User: The target is a bacterial DUF6883 domain-containing protein: MILPRSAEAVIDLTKLCDYCLNSEHPRGKHKARVFESSIGMTADHAEELSALILDGIRLGECYAGVEDMYGIRYFVDFTLHFREAAAEIRTAWIVRKSEGFPRLTTCYLK
The starting binder is a nanobody: QVQLVESGGGLVQSGDSLRLSCTASGRTSSIDVMGWYRQAPGKRRELVADITIGGGIDYADSVKGRFTISRDNTKDTVYLQMNSLKPEDTAVYYCNAFTFETEIDYWGKGTQVTVSS

Co-folded model of the target and the binder:
């Protein structure tokens, strides 16, 4: 299926540059290490990663995760292309009952 | 929920070797990072080594060349081979597991390693 309201998806850039791509973050460093070693992507590329994610989720395979009192969680996987490299990326989203649009919670290379 | 069970600790003399192992149970999905931390009396817990499911390894500078981390992904088991042990390696060694999906750290109860001079 396709991520519900994928055209309205929101990404907080600090989630990317301060966490997912941040090699100094206590928990995010493991995700950042894989981004760098696999496709050469670092925190300096956070805006580019955001654009690539927003584009890729329009057609990527979506499947639902847990529903709770705050909303429904989804995963969208797709092939991420950066420079001469490609890798499978998983993006995780929440659609909060109060908002109705997808908000990125995390991402990482598979 | 993930449960971690460590084994292999003990009392040894300076220059001896020990091999720690830690097995994760209670999960059906892959554990993305497994590793070892240690805490000596009066000190904060510090990273010793970690290893990703893809084989990426990181060591603390104090153990490089003496310790070797490895994992068996089919058994969700991580090992720490500790060679040339020194009294300053004396600590409780904790197994750690981390999954990217949940972003939760799981910890073992720890195993004591004591290195006498």
């Amino acid at each position: 299926m396709i991520l519900p309201r994928s055209a309205e998806a929101v990404i907080d850039l600090t989630k990317l540059c301060d966490y997912c791509l941040n090699s100094e973050h206590p928990r995010g460093k493991h995700k950042a290490r894989v981004f760098e070693s696999s496709i050469g992507m670092t925190a300096d590329h956070a805006e580019e990663l955001s654009a690539l994610i927003l584009d890729g989720i329009r057609l990527g395979e979506c499947y639902a995760g847990v529903e709770d009192m705050y909303g429904i969680r989804y995963f969208v996987d797709f092939t991420l292309h950066f420079r001469e490299a490609a890798a499978e990326i998983r993006t995780a989203w929440i659609v909060r009952k109060s908002e109705g649009f997808p908000r990125l919670t995390t991402c990482y290379l598979k | 929920q993930v449960q971690l069970v460590e084994s292999g600790g003990g009392l040894v003399q300076s220059g001896d070797s020990l091999r720690l192992s830690c097995t994760a149970s209670g999960r059906t999905s892959s554990i993305d990072v497994m590793g070892w931390y240690r805490q000596a009396p009066g000190k904060r817990r510090e990273l010793v080594a970690d290893i990703t499911i893809g084989g990426g390894i990181d060591y603390a500078d104090s153990v490089k060349g003496r310790f070797t981390i490895s994992r068996d992904n089919t058994k969700d088991t991580v090992y720490l081979q500790m060679n040339s042990l020194k009294p300053e390696d004396t600590a409780v060694y904790y197994c750690n597991a981390f999954t990217f999906e949940t972003e939760i750290d799981y910890w073992g109860k720890g195993t004591q390693v004591t290195v006498s001079s």
How does it sit?

Expert: It has no reliably predicted position on the target. All structures and outcomes here come from computation rather than experiment. Numbering runs sequentially along each chain, not by antibody convention.

User: The first step is F98S/F100W, in the binder's CDR3 loop, where neither phenylalanine has a clear partner. Is the binder predicted to become less sticky?

Expert: Yes, less sticky, so the start remains the working design. Neither version docks convincingly, so contacts cannot explain why.

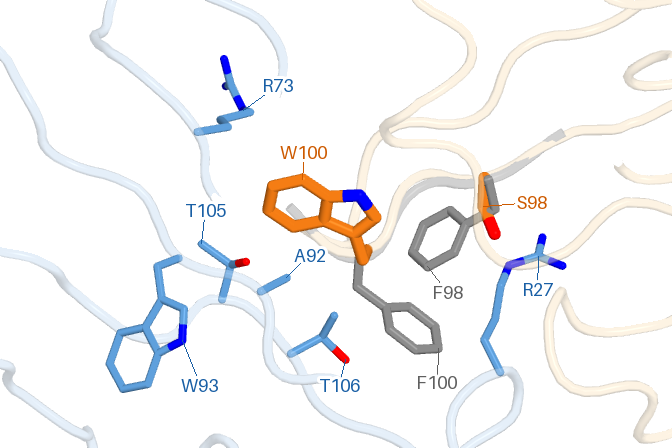
F98S/F100W near target Arg27, Trp93 and Thr106, with the old binder overlaid on the new pose, old side chains gray, new ones orange and target residues blue. Here and below, any dashes link polar atoms that lie close in one sampled model; only those that persist from model to model count as bonds in the text.

User: Describe the predicted binding consequence of F98V alone.

Expert: Decline. Placement stays uncertain, leaving the cause unclear, and Phe98 is retained.

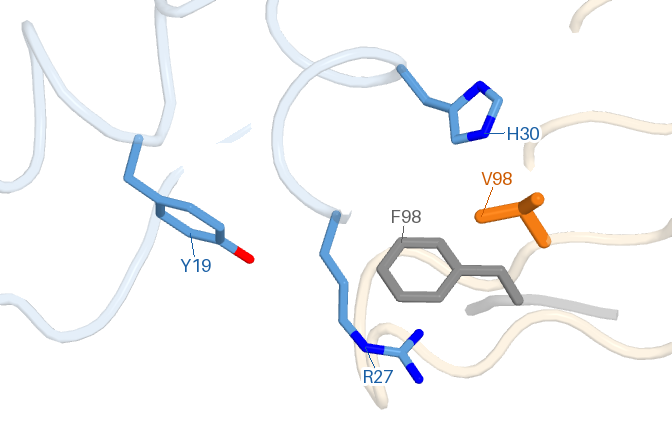
F98V near target Tyr19, Arg27 and His30.

User: CDR3's Asp105 has no assignable contacts either. Would D105Q be a predicted gain or loss?

Expert: A large gain, making this the working design. The binder now has a defined pose, with Gln105 against target Arg27. Neutral glutamine's longer reach may suit that side chain.

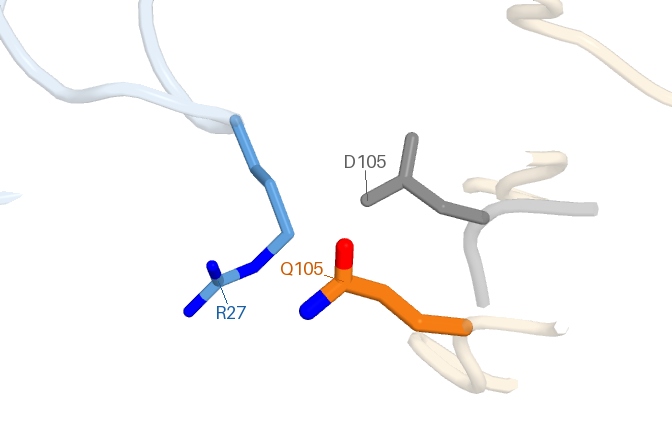
D105Q beside target Arg27.

User: In CDR2, Asp58 rests against target Lys29 and forms salt bridges with it and Arg33. Does D58N make the modelled binder less sticky?

Expert: Yes, much less, and no dependable pose remains. Asparagine is similar in size but neutral, suggesting the charge matters.

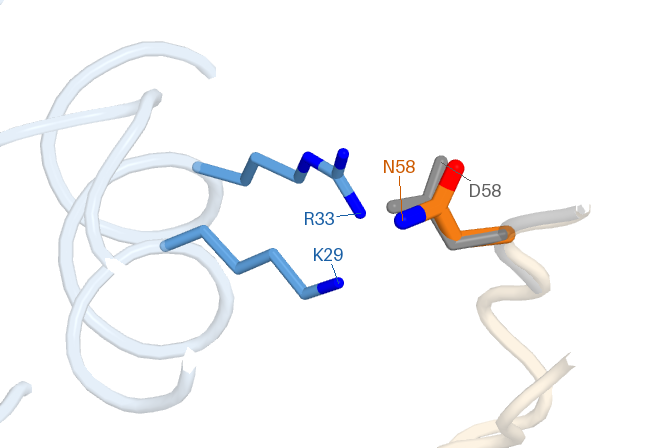
D58N overlaid on the earlier pose, by target Lys29 and Arg33.

User: D58S/Q105Y changes that aspartate and the glutamine touching target Arg27. The prediction?

Expert: Decline. The binder shifts: Ser58 hydrogen-bonds to target Arg33, and Tyr105 to target His30 and Pro26's backbone. Binder Asp50 and Thr52 leave target Lys29 and His30 for Arg33, with Thr52 also meeting Val34. These contacts may not repay the lost ones.

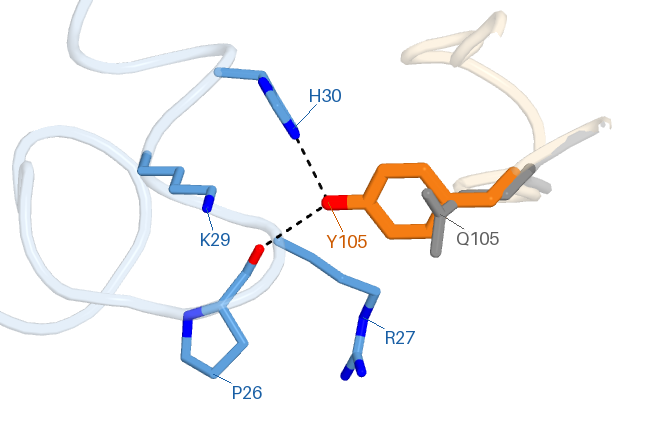
Q105Y near target Pro26, Arg27 and His30, with the old binder overlaid on the new pose.

User: D58E keeps the charge facing target Lys29 and Arg33. An expected gain or loss?

Expert: A large loss, with docking now uncertain. Glutamate's extra carbon probably misplaces the charge.

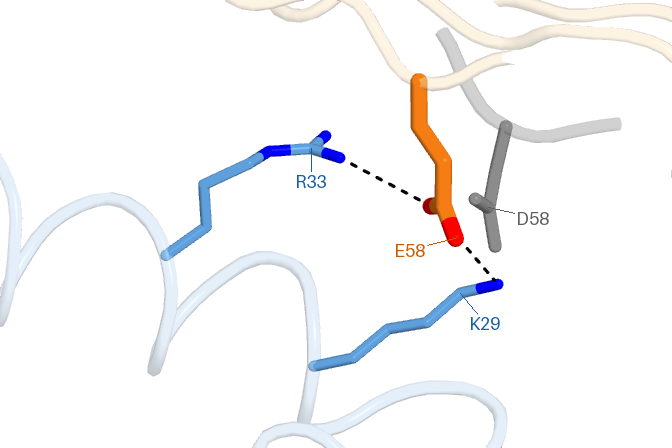
D58E near target Lys29 and Arg33.

User: Binder Phe100 lies against target His30, Lys31 and Tyr108. Does F100V reduce predicted stickiness?

Expert: Yes, sharply, and the pose becomes unreliable. Valine is probably too small to cover the surface the ring did.

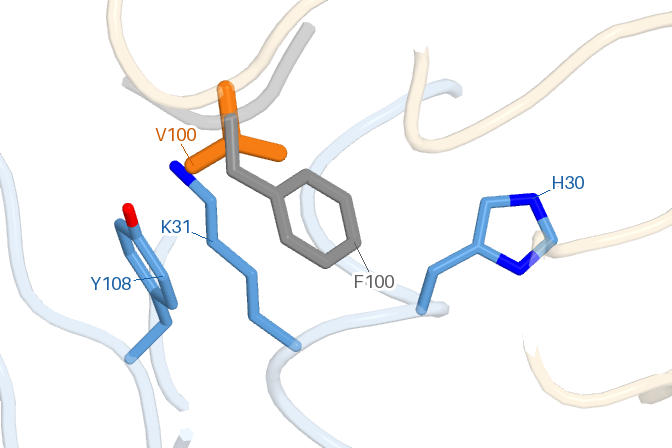
F100V overlaid on the earlier pose, by target His30, Lys31 and Tyr108.

User: G54D/D58E/F100W changes CDR2's Gly54, which lacks a steady partner, along with the bridging aspartate and that ring. The predicted consequence, briefly?

Expert: Steep decline, without a settled pose. D58E could account for it, given its effect alone, but the other changes cannot be judged separately.

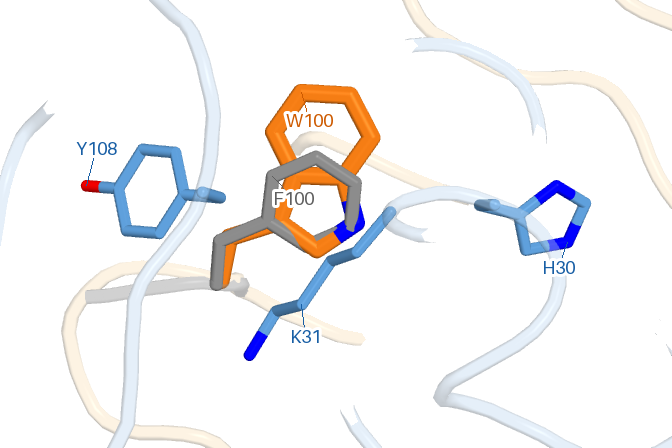
F100W overlaid on the earlier pose, by target His30, Lys31 and Tyr108.

User: CDR2's Thr52 touches target His30. Would T52H be a computed gain or loss?

Expert: A gain, and it joins the working design. His52 keeps that contact, and binder Asp50 now also presses against His30. The ring may make a snugger seat for the target's histidine.

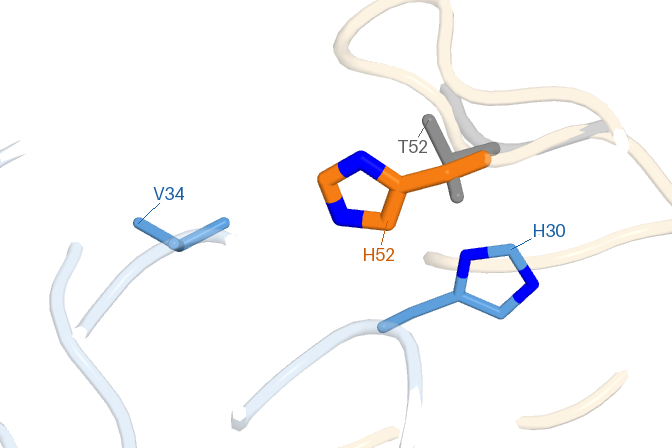
T52H beside target His30 and Val34.

User: With His52 in place, Asp58 still bridges target Lys29 and Arg33. Is the binder predicted to be less sticky with D58E now?

Expert: Yes, far less, and its placement is again doubtful. The longer acid still seems a poor fit.

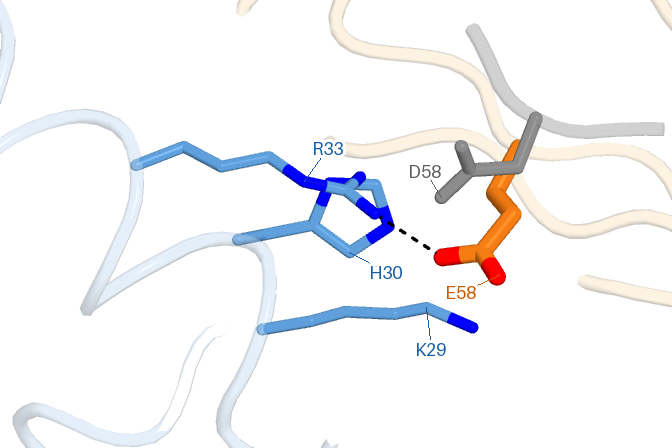
D58E near target Lys29, His30 and Arg33.

User: F100Y adds a hydroxyl to the ring contacting target His30, Lys31 and Tyr108. Sum up the predicted effect.

Expert: Sharp decline. No trustworthy pose emerges; perhaps the polar hydroxyl is crowded or buried without a partner.

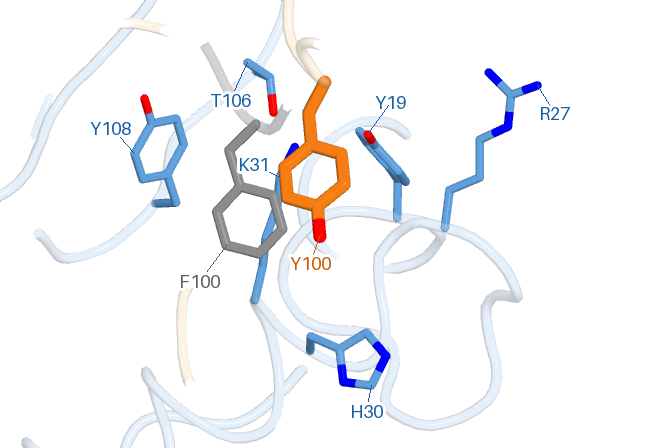
F100Y among target Tyr19, His30, Lys31 and Tyr108.

User: G56S/F100W changes the same phenylalanine and CDR2's Gly56, which grazes target His30. A modelled gain or loss?

Expert: A large gain, and both carry forward. Ser56 hydrogen-bonds to target His30 and Trp100 keeps the old ring's partners, though binder Glu103 loses its hydrogen bond to target Thr106. The broader ring, the new bond or both could be responsible.

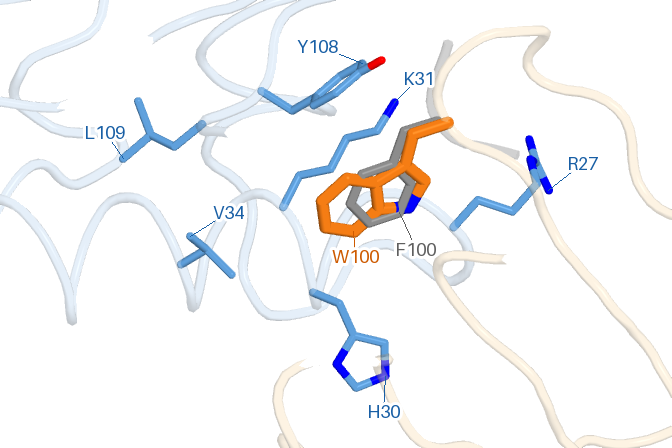
F100W among target His30, Lys31, Val34 and Tyr108.

User: Asp58 now nestles against both its salt-bridge partners, target Lys29 and Arg33. Does D58E lower predicted stickiness here?

Expert: Yes, greatly. This time a pose persists: Glu58 bridges to Arg33 and touches Lys29, but the Lys29 salt bridge is gone. That supports the idea that aspartate's length positions the charge better.

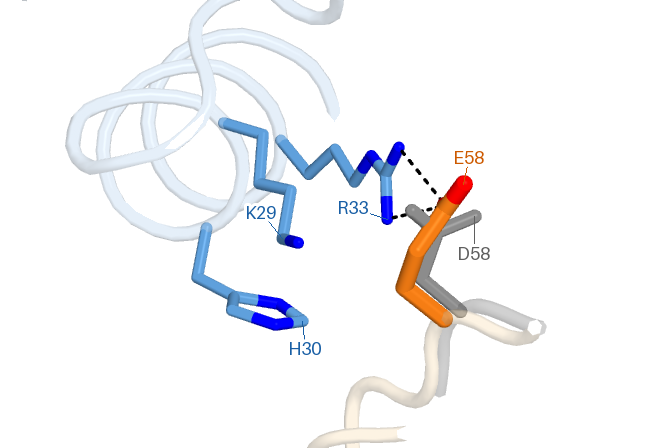
D58E beside target Lys29, His30 and Arg33.

User: CDR2's Asp50 forms a salt bridge with target Lys29 and a hydrogen bond with His30, while binder Phe98 leans on target Arg27. Briefly, what is predicted for D50Q/F98W?

Expert: Major decline, with no clear docking. Lost charge, added bulk or both may be the cause.

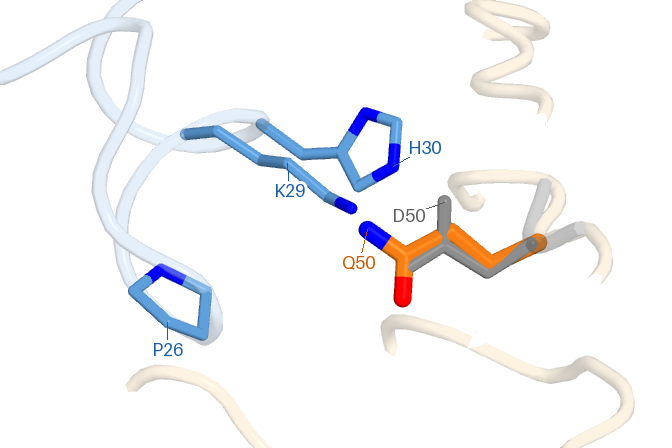
D50Q overlaid on the earlier pose, by target Pro26, Lys29 and His30.

User: D50N/I57D changes that same aspartate and CDR2's Ile57, which brushes target His30 and Arg33. An expected gain or loss?

Expert: A heavy loss, again with uncertain placement. Both steps that neutralize Asp50 fare badly, hinting that its charge matters, though neither isolates it.

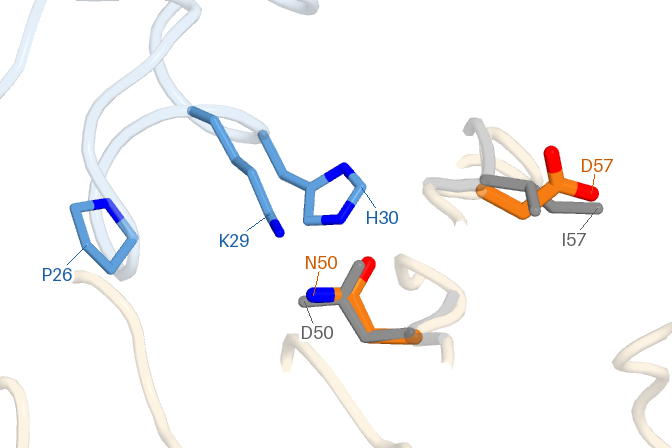
D50N/I57D overlaid on the earlier pose, by target Pro26, Lys29 and His30.

User: Does I57P alone, at that lightly touching position, make the modelled binder less sticky?

Expert: No, about equally sticky, so the working design stands. Pro57 skims target Arg33, and binder Ser56 loses its hydrogen bond to target His30. That suggests neither the bond nor the isoleucine contributes much.

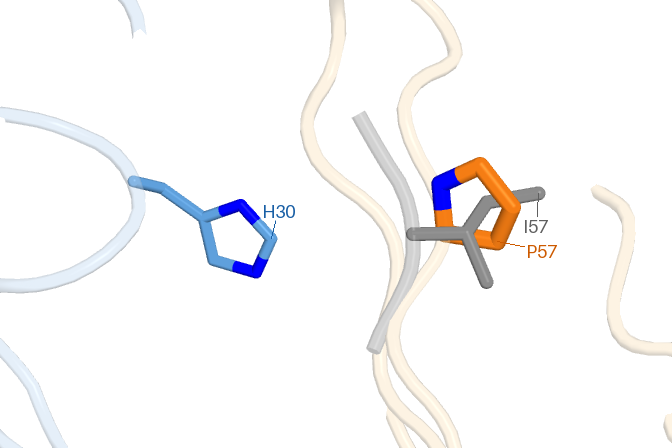
I57P near target His30.

User: CDR1's Asp32 and CDR2's Gly54 have no lasting target contacts, while Ser56 bonds to target His30. Would D32N/G54D/S56G be a predicted gain or loss?

Expert: A gain, and all three are kept. Asp54 forms a salt bridge with target Arg33, while binder Asp58 loses its own to that arginine. Gly56 only grazes target His30 and Arg33, and Asn32 has no steady partner. The new bridge may help, but the changes are not separated.

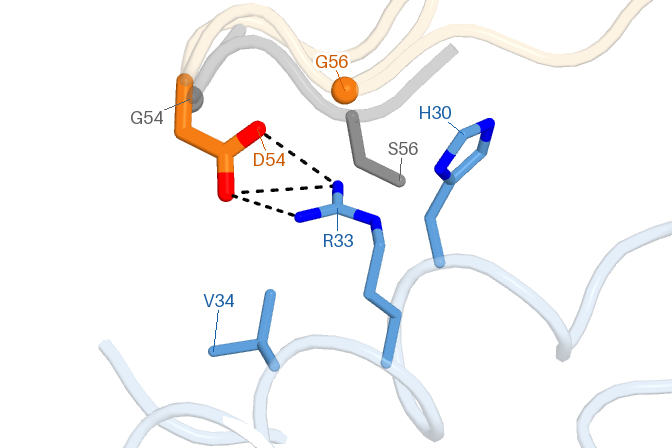
G54D and S56G near target His30, Arg33 and Val34.

User: Which design is best overall?

Expert: That last one, with a confidently modelled interface and far better predicted binding than the start. It carries D32N/T52H/G54D/F100W/D105Q: QVQLVESGGGLVQSGDSLRLSCTASGRTSSINVMGWYRQAPGKRRELVADIHIDGGIDYADSVKGRFTISRDNTKDTVYLQMNSLKPEDTAVYYCNAFTWETEIQYWGKGTQVTVSS

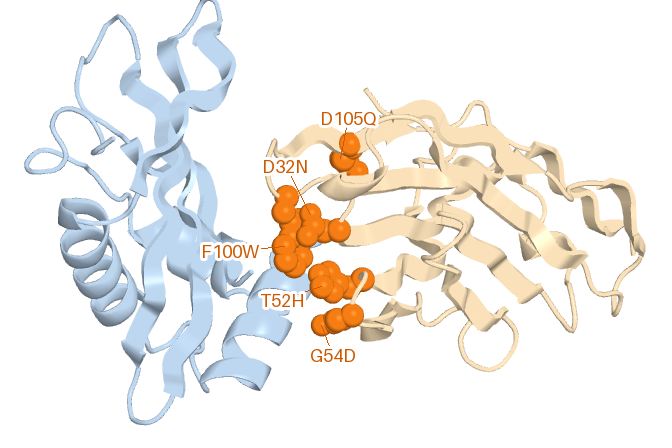
The final complex, with the target pale blue, the binder pale orange and side chains that differ from the start as orange spheres.

User: What does this target want from a binder?

Expert: The predictions favor well-placed acids and rings around the target's positively charged helical stretch from Lys29 to Arg33. In CDR2, that means Asp50 and Asp58 pairing with target Lys29, and Asp54 with target Arg33. Binder His52, Asp50 and CDR1's Val33 meet target His30.

In CDR3, they favor a large, mostly nonpolar ring at position 100, tryptophan in the best design, against target His30, Lys31 and Tyr108, plus Phe98 and neutral Gln105 against target Arg27. Binder Glu101 and Glu103 form salt bridges with target Arg90 and Lys31 respectively, though no step tests them.

The predictions argue against lengthening or neutralizing Asp58, placing valine or tyrosine at 100, or keeping aspartate at 105. Less certainly, they also discourage shrinking Phe98 or removing Asp50's charge.